On the target, a DUF3658 domain-containing protein from Gammaproteobacteria, the binder covers a patch where helices and loops meet. Small and apolar side chains from the helices form its middle, and charged residues of both signs, many of them in the loops, stand around them. Such a surface asks for two things at once: snug apolar contact and well-placed charge. The binder is a minibinder of 90 residues, and two of its helices, the first and the fourth, do the touching.

Target sequence: MDDEPKFDPPLTPEQQAQASALSDSELTEIDEAILRNTDTNWRKVARVVGSTMLNLEGKHKGLPDVFYAQRIKSLVKGGLLVSQGNLNRMRQSEVKRLKIENDKTS

Starting binder sequence: SEEERRERREVLIRQMYQFLKRMLLDDEEVDNPELRRLLAEMRAALMKGDIEEAKEIAEEIIEEVKEHMDDPDIPDWIKDIMEEYIEKAQ

Folding the sequences together gives this model.
């Protein structure tokens, strides 16, 4: 009986090549789209991924859902998101934006 | 252009299918035979290049999800994302 973890699959070589060809401005656009689809409350990574792909409206065709999950890991490493759960399993992990001080003092 | 709109529609429908497959099938956490059947039919339509059939099946999947909103294994946010995909793929 072989009960292995069900991690998100890696990018195929073709997908990795497309991801590696993205410009800095394209990566910034993608990361900003991800952040627009996060919340200051915990949100499933899978939900963030699906919403981001939709928000981009078919832009970057050929890049799979797991590419966006990889960007989310980079944003967590960079301190723009916090995470809980296993980021290698987008259905079983959550992220949130660090609460940025809004001008709510009134 | 009309060609860009058609191409965008196809990309959106194919992206929706891949996302639904990951959410509903790949980890086998969702035990709903009708959703499994509908997703298999959607895949078959996409393999034939029949984007309109795939979109119609996606609408059936939305209705099936709505019938099972009390199932904790079906993400309650998934129908909203699907409805927006369908709207944008018009």
């Amino acid at each position: 009986m072989d009960d292995e973890p069900k991690f998100d699959p890696p990018l195929t070589p073709e997908q990795q090549a497309q991801a590696s060809a993205l410009s800095d401005s394209e990566l910034t656009e993608i990361d900003e789209a991800i952040l627009r689809n996060t919340d200051t409350n915990w949100r499933k990574v899978a939900r963030v991924v699906g919403s981001t792909m939709l928000n981009l409206e078919g832009k970057h065709k050929g890049l799979p859902d797991v590419f966006y999950a990889q960007r989310i890991k980079s944003l967590v490493k960079g301190g723009l998101l916090v995470s809980q759960g296993n980021l290698n399993r987008m259905r079983q992990s959550e992220v949130k934006r660090l609460k940025i001080e809004n001008d709510k003092t009134s | 252009s009309e060609e860009e709109r058609r191409e965008r529609r196809e990309v959106l429908i194919r992206q929706m299918y891949q996302f639904l497959k990951r959410m509903l099938l790949d980890d086998e956490e969702v035990d709903n035979p009708e959703l499994r059947r509908l997703l298999a039919e959607m895949r078959a339509a996409l393999m034939k290049g029949d984007i309109e059939e795939a979109k119609e099946i996606a609408e059936e999947i939305i209705e099936e999800v709505k019938e099972h909103m009390d199932d904790p294994d079906i993400p309650d946010w998934i129908k909203d994302i699907m409805e927006e995909y369908i709207e944008k793929a018009q």

In the starting design, helix 1 ran past the target's Glu57, Gly58 and Lys61, then Met53, Ala46 and Gly50, and ended near Asp65, Met90 and Arg91. Helix 4 lay over the target's Arg47, Leu54 and Glu57. Four salt bridges joined the partners, binder residue first: Glu7 to Lys61, Arg22 to Asp65, Asp27 to Arg91 and Lys88 to Glu57. Every structure and every outcome described here was computed, not measured, so none of it is experimental evidence of binding. Each design below altered the best design so far, and its substitutions were kept only if it was predicted to bind better.

The first design carried Leu12Ala. Leu12, on helix 1 of the binder, rested against the target's Glu57. This variant was predicted to bind the target less tightly than the best design so far, which stayed unchanged. Ala12 made no lasting contact with the target. Elsewhere, Phe19 lost its contact with the target's Ala46, and Met23 lost a backbone hydrogen bond to Arg91. Probably the short alanine side chain was simply too small to replace leucine.

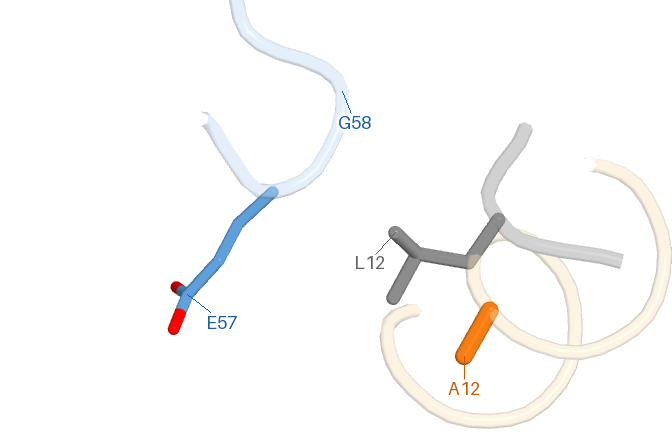
Leu12Ala near the target's Glu57 and Gly58, with the old side chain in gray, the new one in orange and the target's residues in blue. Dashes in these pictures mark polar contacts in a single prediction; a bond that most other predictions lack is treated as absent in the text.

The next design combined Val11Thr + Met16Phe, both on helix 1. Val11 touched the target's Gly58 and Lys61, while Met16 had no steady contact. In silico, the affinity of the pair improved over the best design so far, and both substitutions were carried forward. Thr11 kept the contacts of Val11, and Phe16 still touched nothing on the target. Around them, the binder's Arg8 and Leu12 reached Gly58, and the Gln18 side chain hydrogen-bonded to the backbone of Asp65, although Phe19, Arg22 and Met23 each gave up a contact. The gain may come from this resettling of the helix, but the two substitutions cannot be told apart.

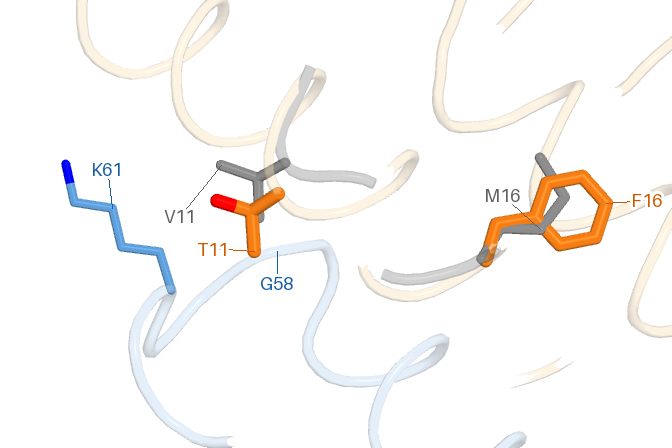
Val11Thr, from the pair Val11Thr + Met16Phe, near the target's Gly58 and Lys61.

Arg22Trp came next. Arg22, near the end of helix 1, formed a salt bridge with the target's Asp65 and lay against Met90. According to the structural model, the substitution strongly decreased predicted binding, and it was dropped. Trp22 was not short of contacts: it touched the target's Val49, Asp65 and Met90, hydrogen-bonded to Asp65, and made a backbone hydrogen bond to Arg91. But Gln18 lost its hydrogen bond to the backbone of Asp65, and Met23 came away from Ala46 and Arg91. A likely reason is that tryptophan, however large, has no positive charge to offer Asp65.

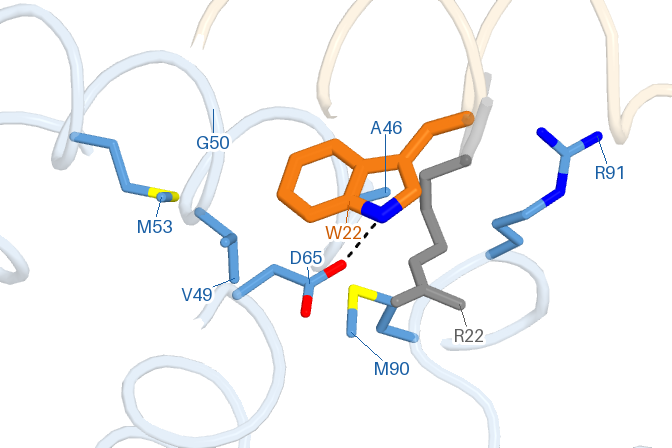
Arg22Trp among the target's Val49, Asp65, Met90 and Arg91.

The same position was altered again in Arg22Asp + Asp26Asn. Arg22 still held its salt bridge to the target's Asp65; Asp26, one turn further along, had no steady contact. For this binder, the pair was predicted to hinder binding badly, and the best design so far stood. Asp22 now sat close to Asp65, negative beside negative, though its backbone hydrogen-bonded to the target's Arg91. Asn26 only grazed Arg91, and the contacts of Gln18 with the Asp65 backbone and of Asp27 with Arg91 were lost. Repulsion between the two aspartates is the probable cause, with the share of Asn26 unknown.

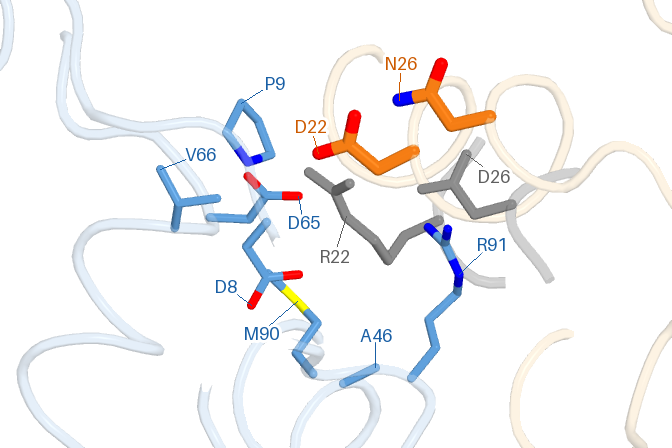
Arg22Asp + Asp26Asn near the target's Asp65, Met90 and Arg91.

Three substitutions followed together: Arg8Glu + Glu28Tyr + Glu84Leu. Arg8, early in helix 1, touched the target's Gly58; Glu28, in a loop, touched nothing steadily; Glu84, on helix 4, lay against Leu54. Versus the best design so far, this variant was probably much the weaker binder, and it was set aside. Glu8 lost the contact with Gly58, Tyr28 found none, and Leu84 stayed on Leu54. Arg22 gained packing against Asp65. The visible loss was at position 8, where a negative side chain may sit poorly near the target's Glu57, but the three changes were not separated.

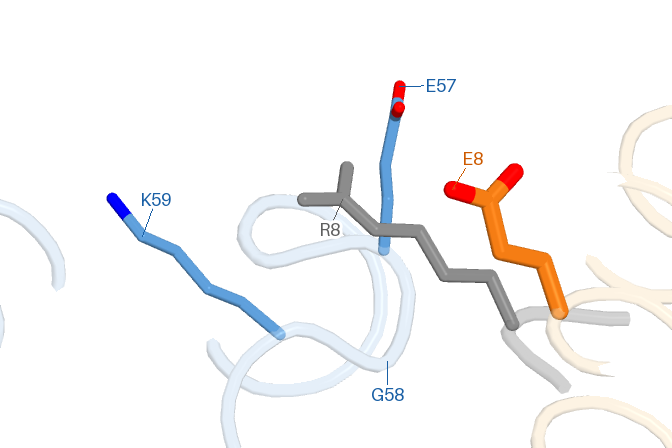
Arg8Glu, from the triple substitution, near the target's Glu57, Gly58 and Lys59.

Arg8Glu returned in Arg8Glu + Tyr85His. Arg8 touched the target's Gly58, and Tyr85, on helix 4, packed against Leu54. This variant was predicted to bind the target far less tightly than the best design so far, which was retained. The model did not settle on a trustworthy placement for it, so there are no new contacts to interpret. Histidine is smaller and more polar than tyrosine, which may suit Leu54 less well, but either substitution could be responsible.

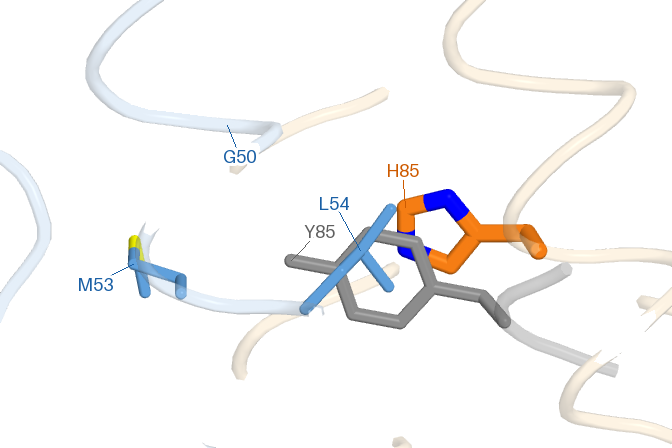
Tyr85His, from the pair Arg8Glu + Tyr85His, near the target's Gly50, Met53 and Leu54.

Asp27Ile + Ile81Ala altered both ends of the contact area. Asp27, in the loop after helix 1, lay against the target's Arg91; Ile81, on helix 4, brushed Arg47, Ser51 and Leu54. In silico, the variant's affinity declined greatly relative to the best design so far, and neither change was kept. Again its placement was too uncertain to read. Isoleucine offers Arg91 neither charge nor a hydrogen bond, and alanine covers less surface than isoleucine; either could matter.

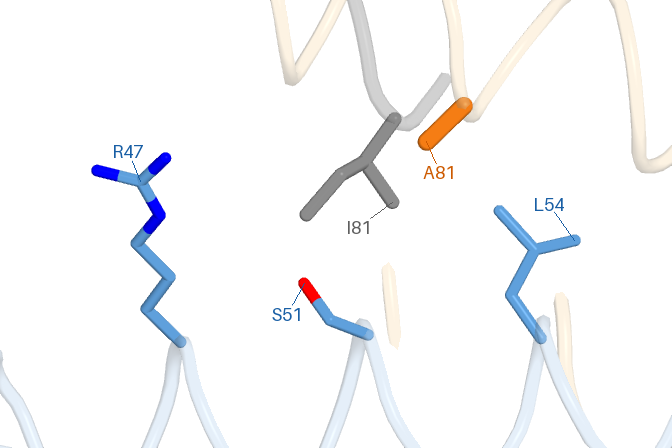
Ile81Ala, from the pair Asp27Ile + Ile81Ala, near the target's Arg47, Ser51 and Leu54.

Another triple was Arg8Lys + Gln18Glu + Trp77Phe. Arg8 touched the target's Gly58. Gln18, in helix 1, packed on Pro64 and Asp65 and hydrogen-bonded to the Asp65 backbone. Trp77, on helix 4, covered Arg47. According to the structural model, the combination sharply decreased predicted binding, so it was discarded. Lys8 formed a salt bridge with the target's Glu57, and Phe77 touched Lys44, Ala46 and Arg47, yet Glu18 lost all steady contact. Arg22 and Met23 gained contacts with Asp65 and Met90. A negative Glu18 was probably unwelcome beside Asp65, though the trio cannot be untangled.

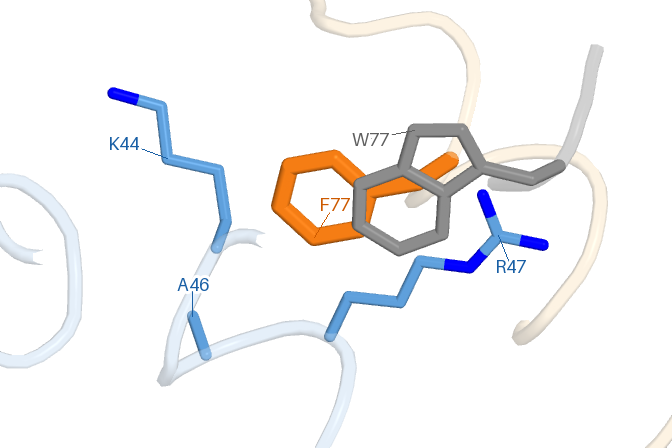
Trp77Phe, from the triple substitution, near the target's Lys44, Ala46 and Arg47.

Asp27Asn was then tried alone. Asp27 lay against the target's Arg91. For this binder, the substitution was predicted to help binding, and it joined the best design so far. Asn27 kept the packing and added a hydrogen bond to Arg91, while the backbones of Arg22 and Asp26 also hydrogen-bonded to that arginine. It is notable that a neutral side chain outdid a negative one beside a positive residue; the added hydrogen bonds are the likeliest explanation.

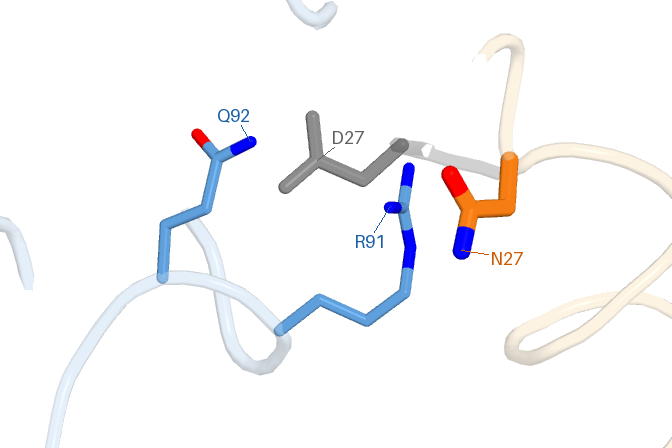
Asp27Asn near the target's Arg91 and Gln92.

Next came Arg22Lys + Tyr85Met + Lys88His. Arg22 packed on the target's Pro9 and Met90, formed the salt bridge with Asp65, and made a backbone hydrogen bond to Arg91. Tyr85 covered Leu54, and Lys88 touched Leu54 while forming a salt bridge with Glu57. Versus the best design so far, this variant was probably by far the weaker binder, and all three changes were left out. No reliable placement emerged. Lysine keeps the charge of Arg22 but not its broad, flat head group, methionine lacks an aromatic ring, and histidine is less dependably positive than lysine; which of these counted is unknown.

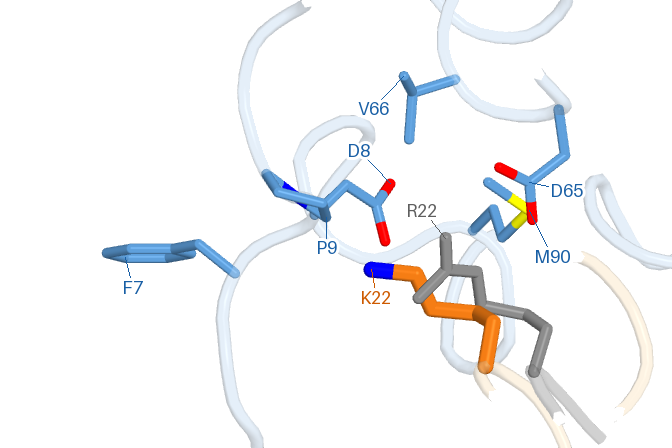
Arg22Lys, from the triple substitution, near the target's Pro9, Asp65 and Met90.

Gln18Tyr + Val30Ile + Glu84Lys followed. Gln18 hydrogen-bonded to the backbone of the target's Asp65, Val30 in its loop had no steady contact, and Glu84 lay on Leu54. This variant was predicted to bind the target more tightly than the best design so far, and all three substitutions were carried forward. Tyr18 packed on the target's Pro64 and Asp65 and hydrogen-bonded to the target's Gln15. Lys84 stayed on Leu54, and Ile30 touched nothing. The binder's own Gln15 gained a hydrogen bond to the Leu63 backbone and Ile81 reached Ser51, while Leu12 left Gly58 and Arg8 came close to Lys59, a like charge. Tyrosine's broad ring beside Pro64 is a plausible source of the gain, but it did not act alone.

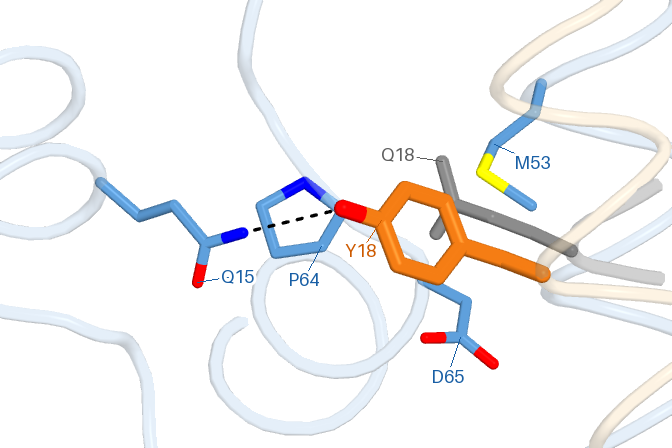
Gln18Tyr, from the triple substitution, near the target's Gln15, Pro64 and Asp65.

Leu25Val + Ala58Leu + Pro72Leu lay away from the contact surface: none of the three original residues, in helix 1, helix 3 and a loop, touched the target steadily. In silico, the variant's affinity declined heavily relative to the best design so far, which was kept. The new residues made no contacts either. Arg8 moved away from Lys59 and hydrogen-bonded to the backbones of Leu56 and Glu57, and Phe19 regained Ala46, but Tyr18 lost both Gln15 and Pro64 of the target. The contacts do not settle the matter; the changes may have disturbed the binder's own packing.

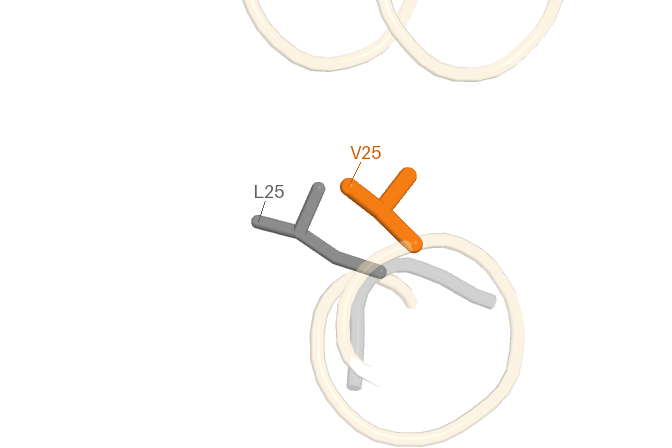
Leu25Val, from the triple substitution, with no target residue close enough to be drawn.

Arg8Ile + Gln15His + Tyr85Leu changed three contact residues. Arg8 touched the target's Gly58 and Lys59, the latter a like charge. Gln15 lay on Met53 and hydrogen-bonded to the Leu63 backbone. Tyr85 packed on Leu54 and hydrogen-bonded to the backbones of Gly50 and Leu54. According to the structural model, the trio greatly decreased predicted binding and was rejected. Ile8 kept only Gly58, His15 kept both contacts, and Leu85 kept its packing but lost both hydrogen bonds, as expected of a side chain with no hydroxyl. That loss may explain part of the result, though Tyr18 also lost its bond to the target's Gln15.

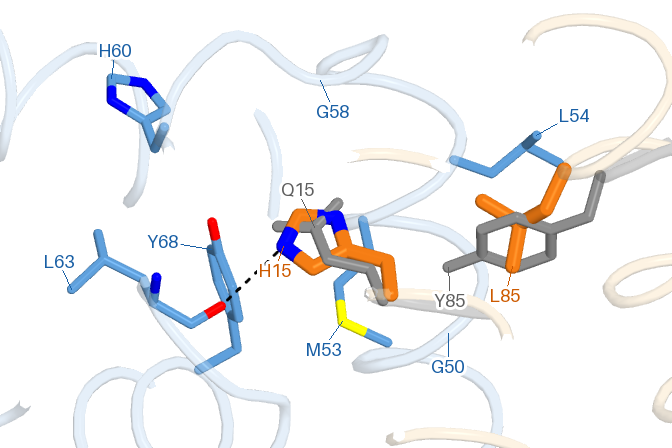
Gln15His and Tyr85Leu, from the triple substitution, near the target's Gly50, Met53, Leu54 and Leu63.

In Arg8Met + Met23Ala + Ile81Val, Arg8 touched the target's Gly58 and Lys59, Met23 on helix 1 filled the space by Ala46 and Arg91, and Ile81 lay on Ser51. For this binder, the combination was predicted to hinder binding severely, and the best design so far remained. The variant had no dependable placement. Alanine and valine are smaller than the residues they replaced, so lost apolar contact is a reasonable guess, but not one that can be assigned to a position.

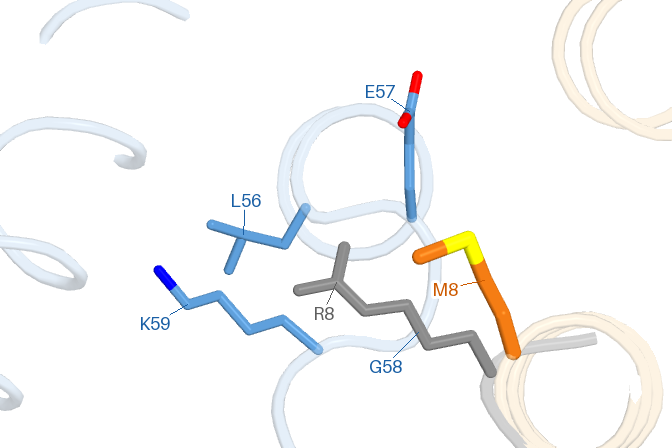
Arg8Met, from the triple substitution, near the target's Glu57, Gly58 and Lys59, with the variant laid onto the earlier design's pose.

Asn32Asp + Gly49Leu changed two loop residues of the binder, neither in steady contact with the target. Versus the best design so far, the variant was probably the weaker binder, and it was not adopted. The new residues touched nothing. Leu12 gained Gly58 and Arg8 was no longer close to Lys59, but the hydrogen bonds from Gln15 to the Leu63 backbone and from Asn27 to Arg91 disappeared. Those losses fit the result, yet the contacts do not show how such distant changes caused them.

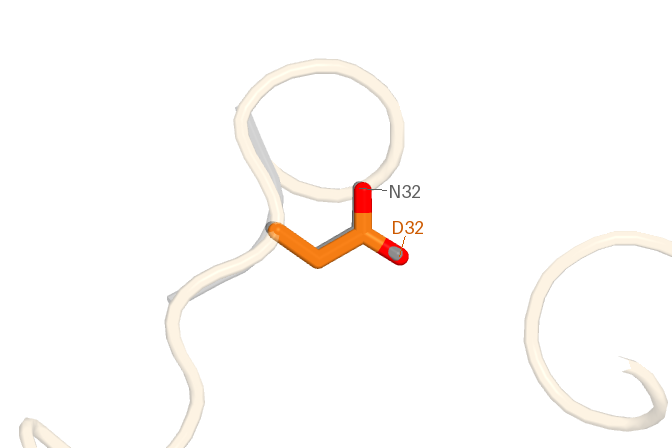
Asn32Asp, from the pair Asn32Asp + Gly49Leu, with no target residue close enough to be drawn.

Leu12Ser + Asn27Gln + Lys84Val returned to contact positions. Leu12 lay on the target's Glu57, Asn27 packed on and hydrogen-bonded to Arg91, and Lys84 rested on Leu54. This variant was predicted to bind the target much less tightly than the best design so far, which stayed in place. Ser12 still touched Glu57, and Val84 touched Ser51 as well as Leu54, but Gln27 lost the hydrogen bond to Arg91, and Tyr18 lost Gln15 and Pro64. New packing by Phe16, Phe19 and Arg22 did not compensate. Glutamine has asparagine's amide on a longer chain, which may have cost the bond, though the three effects remain mixed.

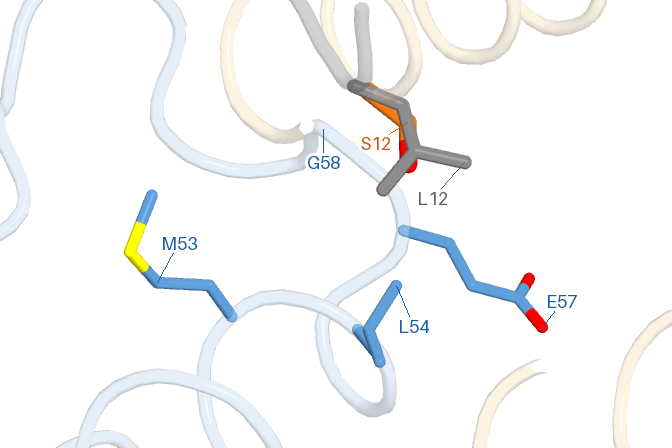
Leu12Ser, from the triple substitution, near the target's Met53, Leu54, Glu57 and Gly58.

Met23Gln was tested by itself. Met23 packed against the target's Ala46 and Arg91. In silico, the variant's affinity fell far below that of the best design so far, and methionine was retained. Gln23 gained a hydrogen bond to Arg91 but lost Ala46. Contacts of Arg8 with Gly58, and the hydrogen bonds of the binder's Gln15 and Tyr18, went too. Probably a polar side chain is a poor match for apolar Ala46, and one added hydrogen bond could not make up for that.

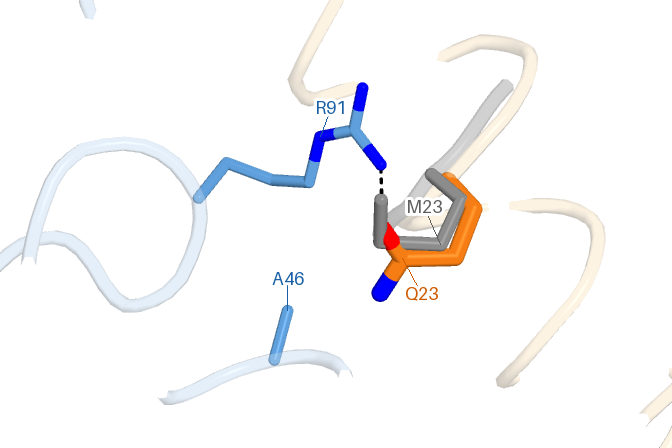
Met23Gln near the target's Ala46 and Arg91.

Tyr18Pro, also a single substitution, altered the middle of helix 1. Tyr18 packed on the target's Pro64 and Asp65 and hydrogen-bonded to Gln15. According to the structural model, the change strongly decreased predicted binding, and tyrosine stayed. Pro18 had no steady contact. The binder's Gln15 found the His60 backbone, and Phe19 and Met23 touched Ala46 and Met90, but Ile81 lost Ser51 and Tyr85 its hydrogen bond to the Gly50 backbone. Proline has no aromatic ring and fits badly within a helix, so both the contact and the helix probably suffered.

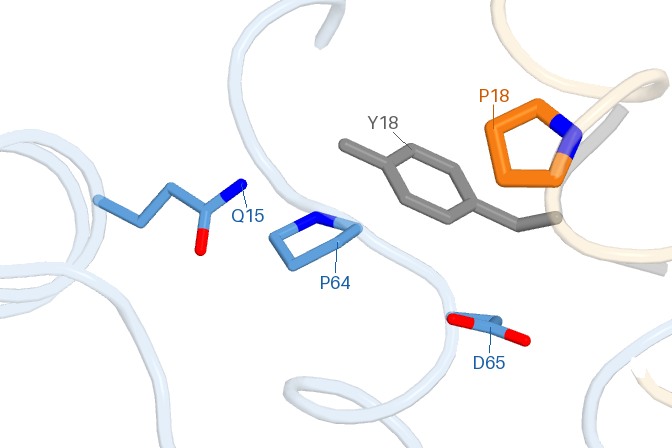
Tyr18Pro near the target's Gln15, Pro64 and Asp65.

Tyr18Trp tested the same place with another aromatic residue. Tyr18 had the same three partners as before: Pro64, Asp65 and Gln15 of the target. For this binder, the substitution was predicted to be neutral, so it was not carried forward. Trp18 kept the packing on Pro64 and Asp65 but lost the hydrogen bond to Gln15. The broad aromatic surface appears to matter more here than that single bond.

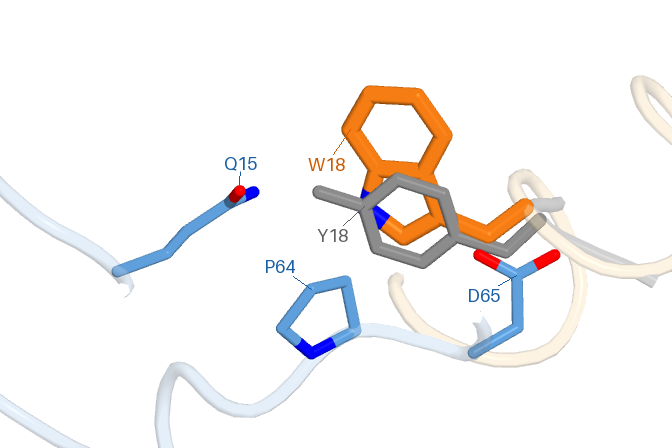
Tyr18Trp near the target's Gln15, Pro64 and Asp65.

The overall best was therefore the design carrying Val11Thr, Met16Phe, Gln18Tyr, Asp27Asn, Val30Ile and Glu84Lys, predicted to bind far better than the starting design.

Final binder sequence: SEEERRERRETLIRQFYYFLKRMLLDNEEIDNPELRRLLAEMRAALMKGDIEEAKEIAEEIIEEVKEHMDDPDIPDWIKDIMEKYIEKAQ

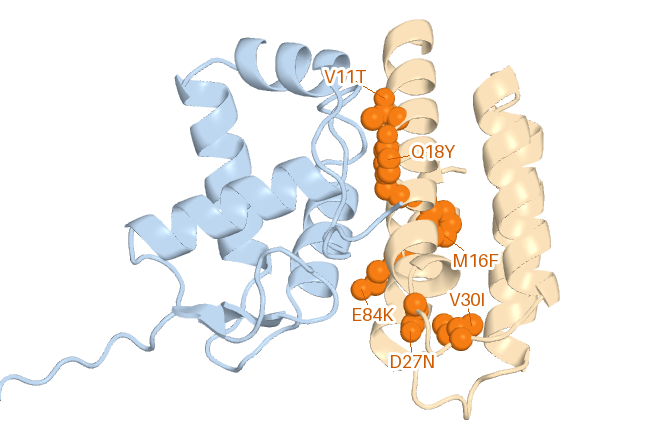
The whole final complex, with the target in pale blue, the binder in pale orange and the side chains that differ from the start as orange spheres.

What the predictions favor on this target is a helix with apolar and aromatic side chains in the middle and exact polar partners at its end. Position 18 wants a broad aromatic residue beside the target's Pro64 and Asp65: tyrosine and tryptophan were predicted equal, and proline far worse. Position 22 wants arginine for Asp65; tryptophan failed alone in the predictions, and aspartate and lysine failed in company. Position 27 favors asparagine over aspartate facing Arg91. Position 23 favors methionine over glutamine against Ala46, and position 12 favors leucine over alanine near Glu57.

Other preferences are less certain, because the evidence comes from grouped substitutions. Arg8, Tyr85, Trp77, Ile81 and Lys88 are best left alone, since every group that replaced one of them was predicted to be far worse. Position 84 looks more permissive, as glutamate, leucine, lysine and valine all reached Leu54. The clearest things to avoid are negative charge facing Asp65, shortened side chains at apolar contacts, and the assumption that more contacts mean better binding. Residues that never touch the target also deserve care, for both groups of such changes in helix 3 or the loops were predicted to weaken the design.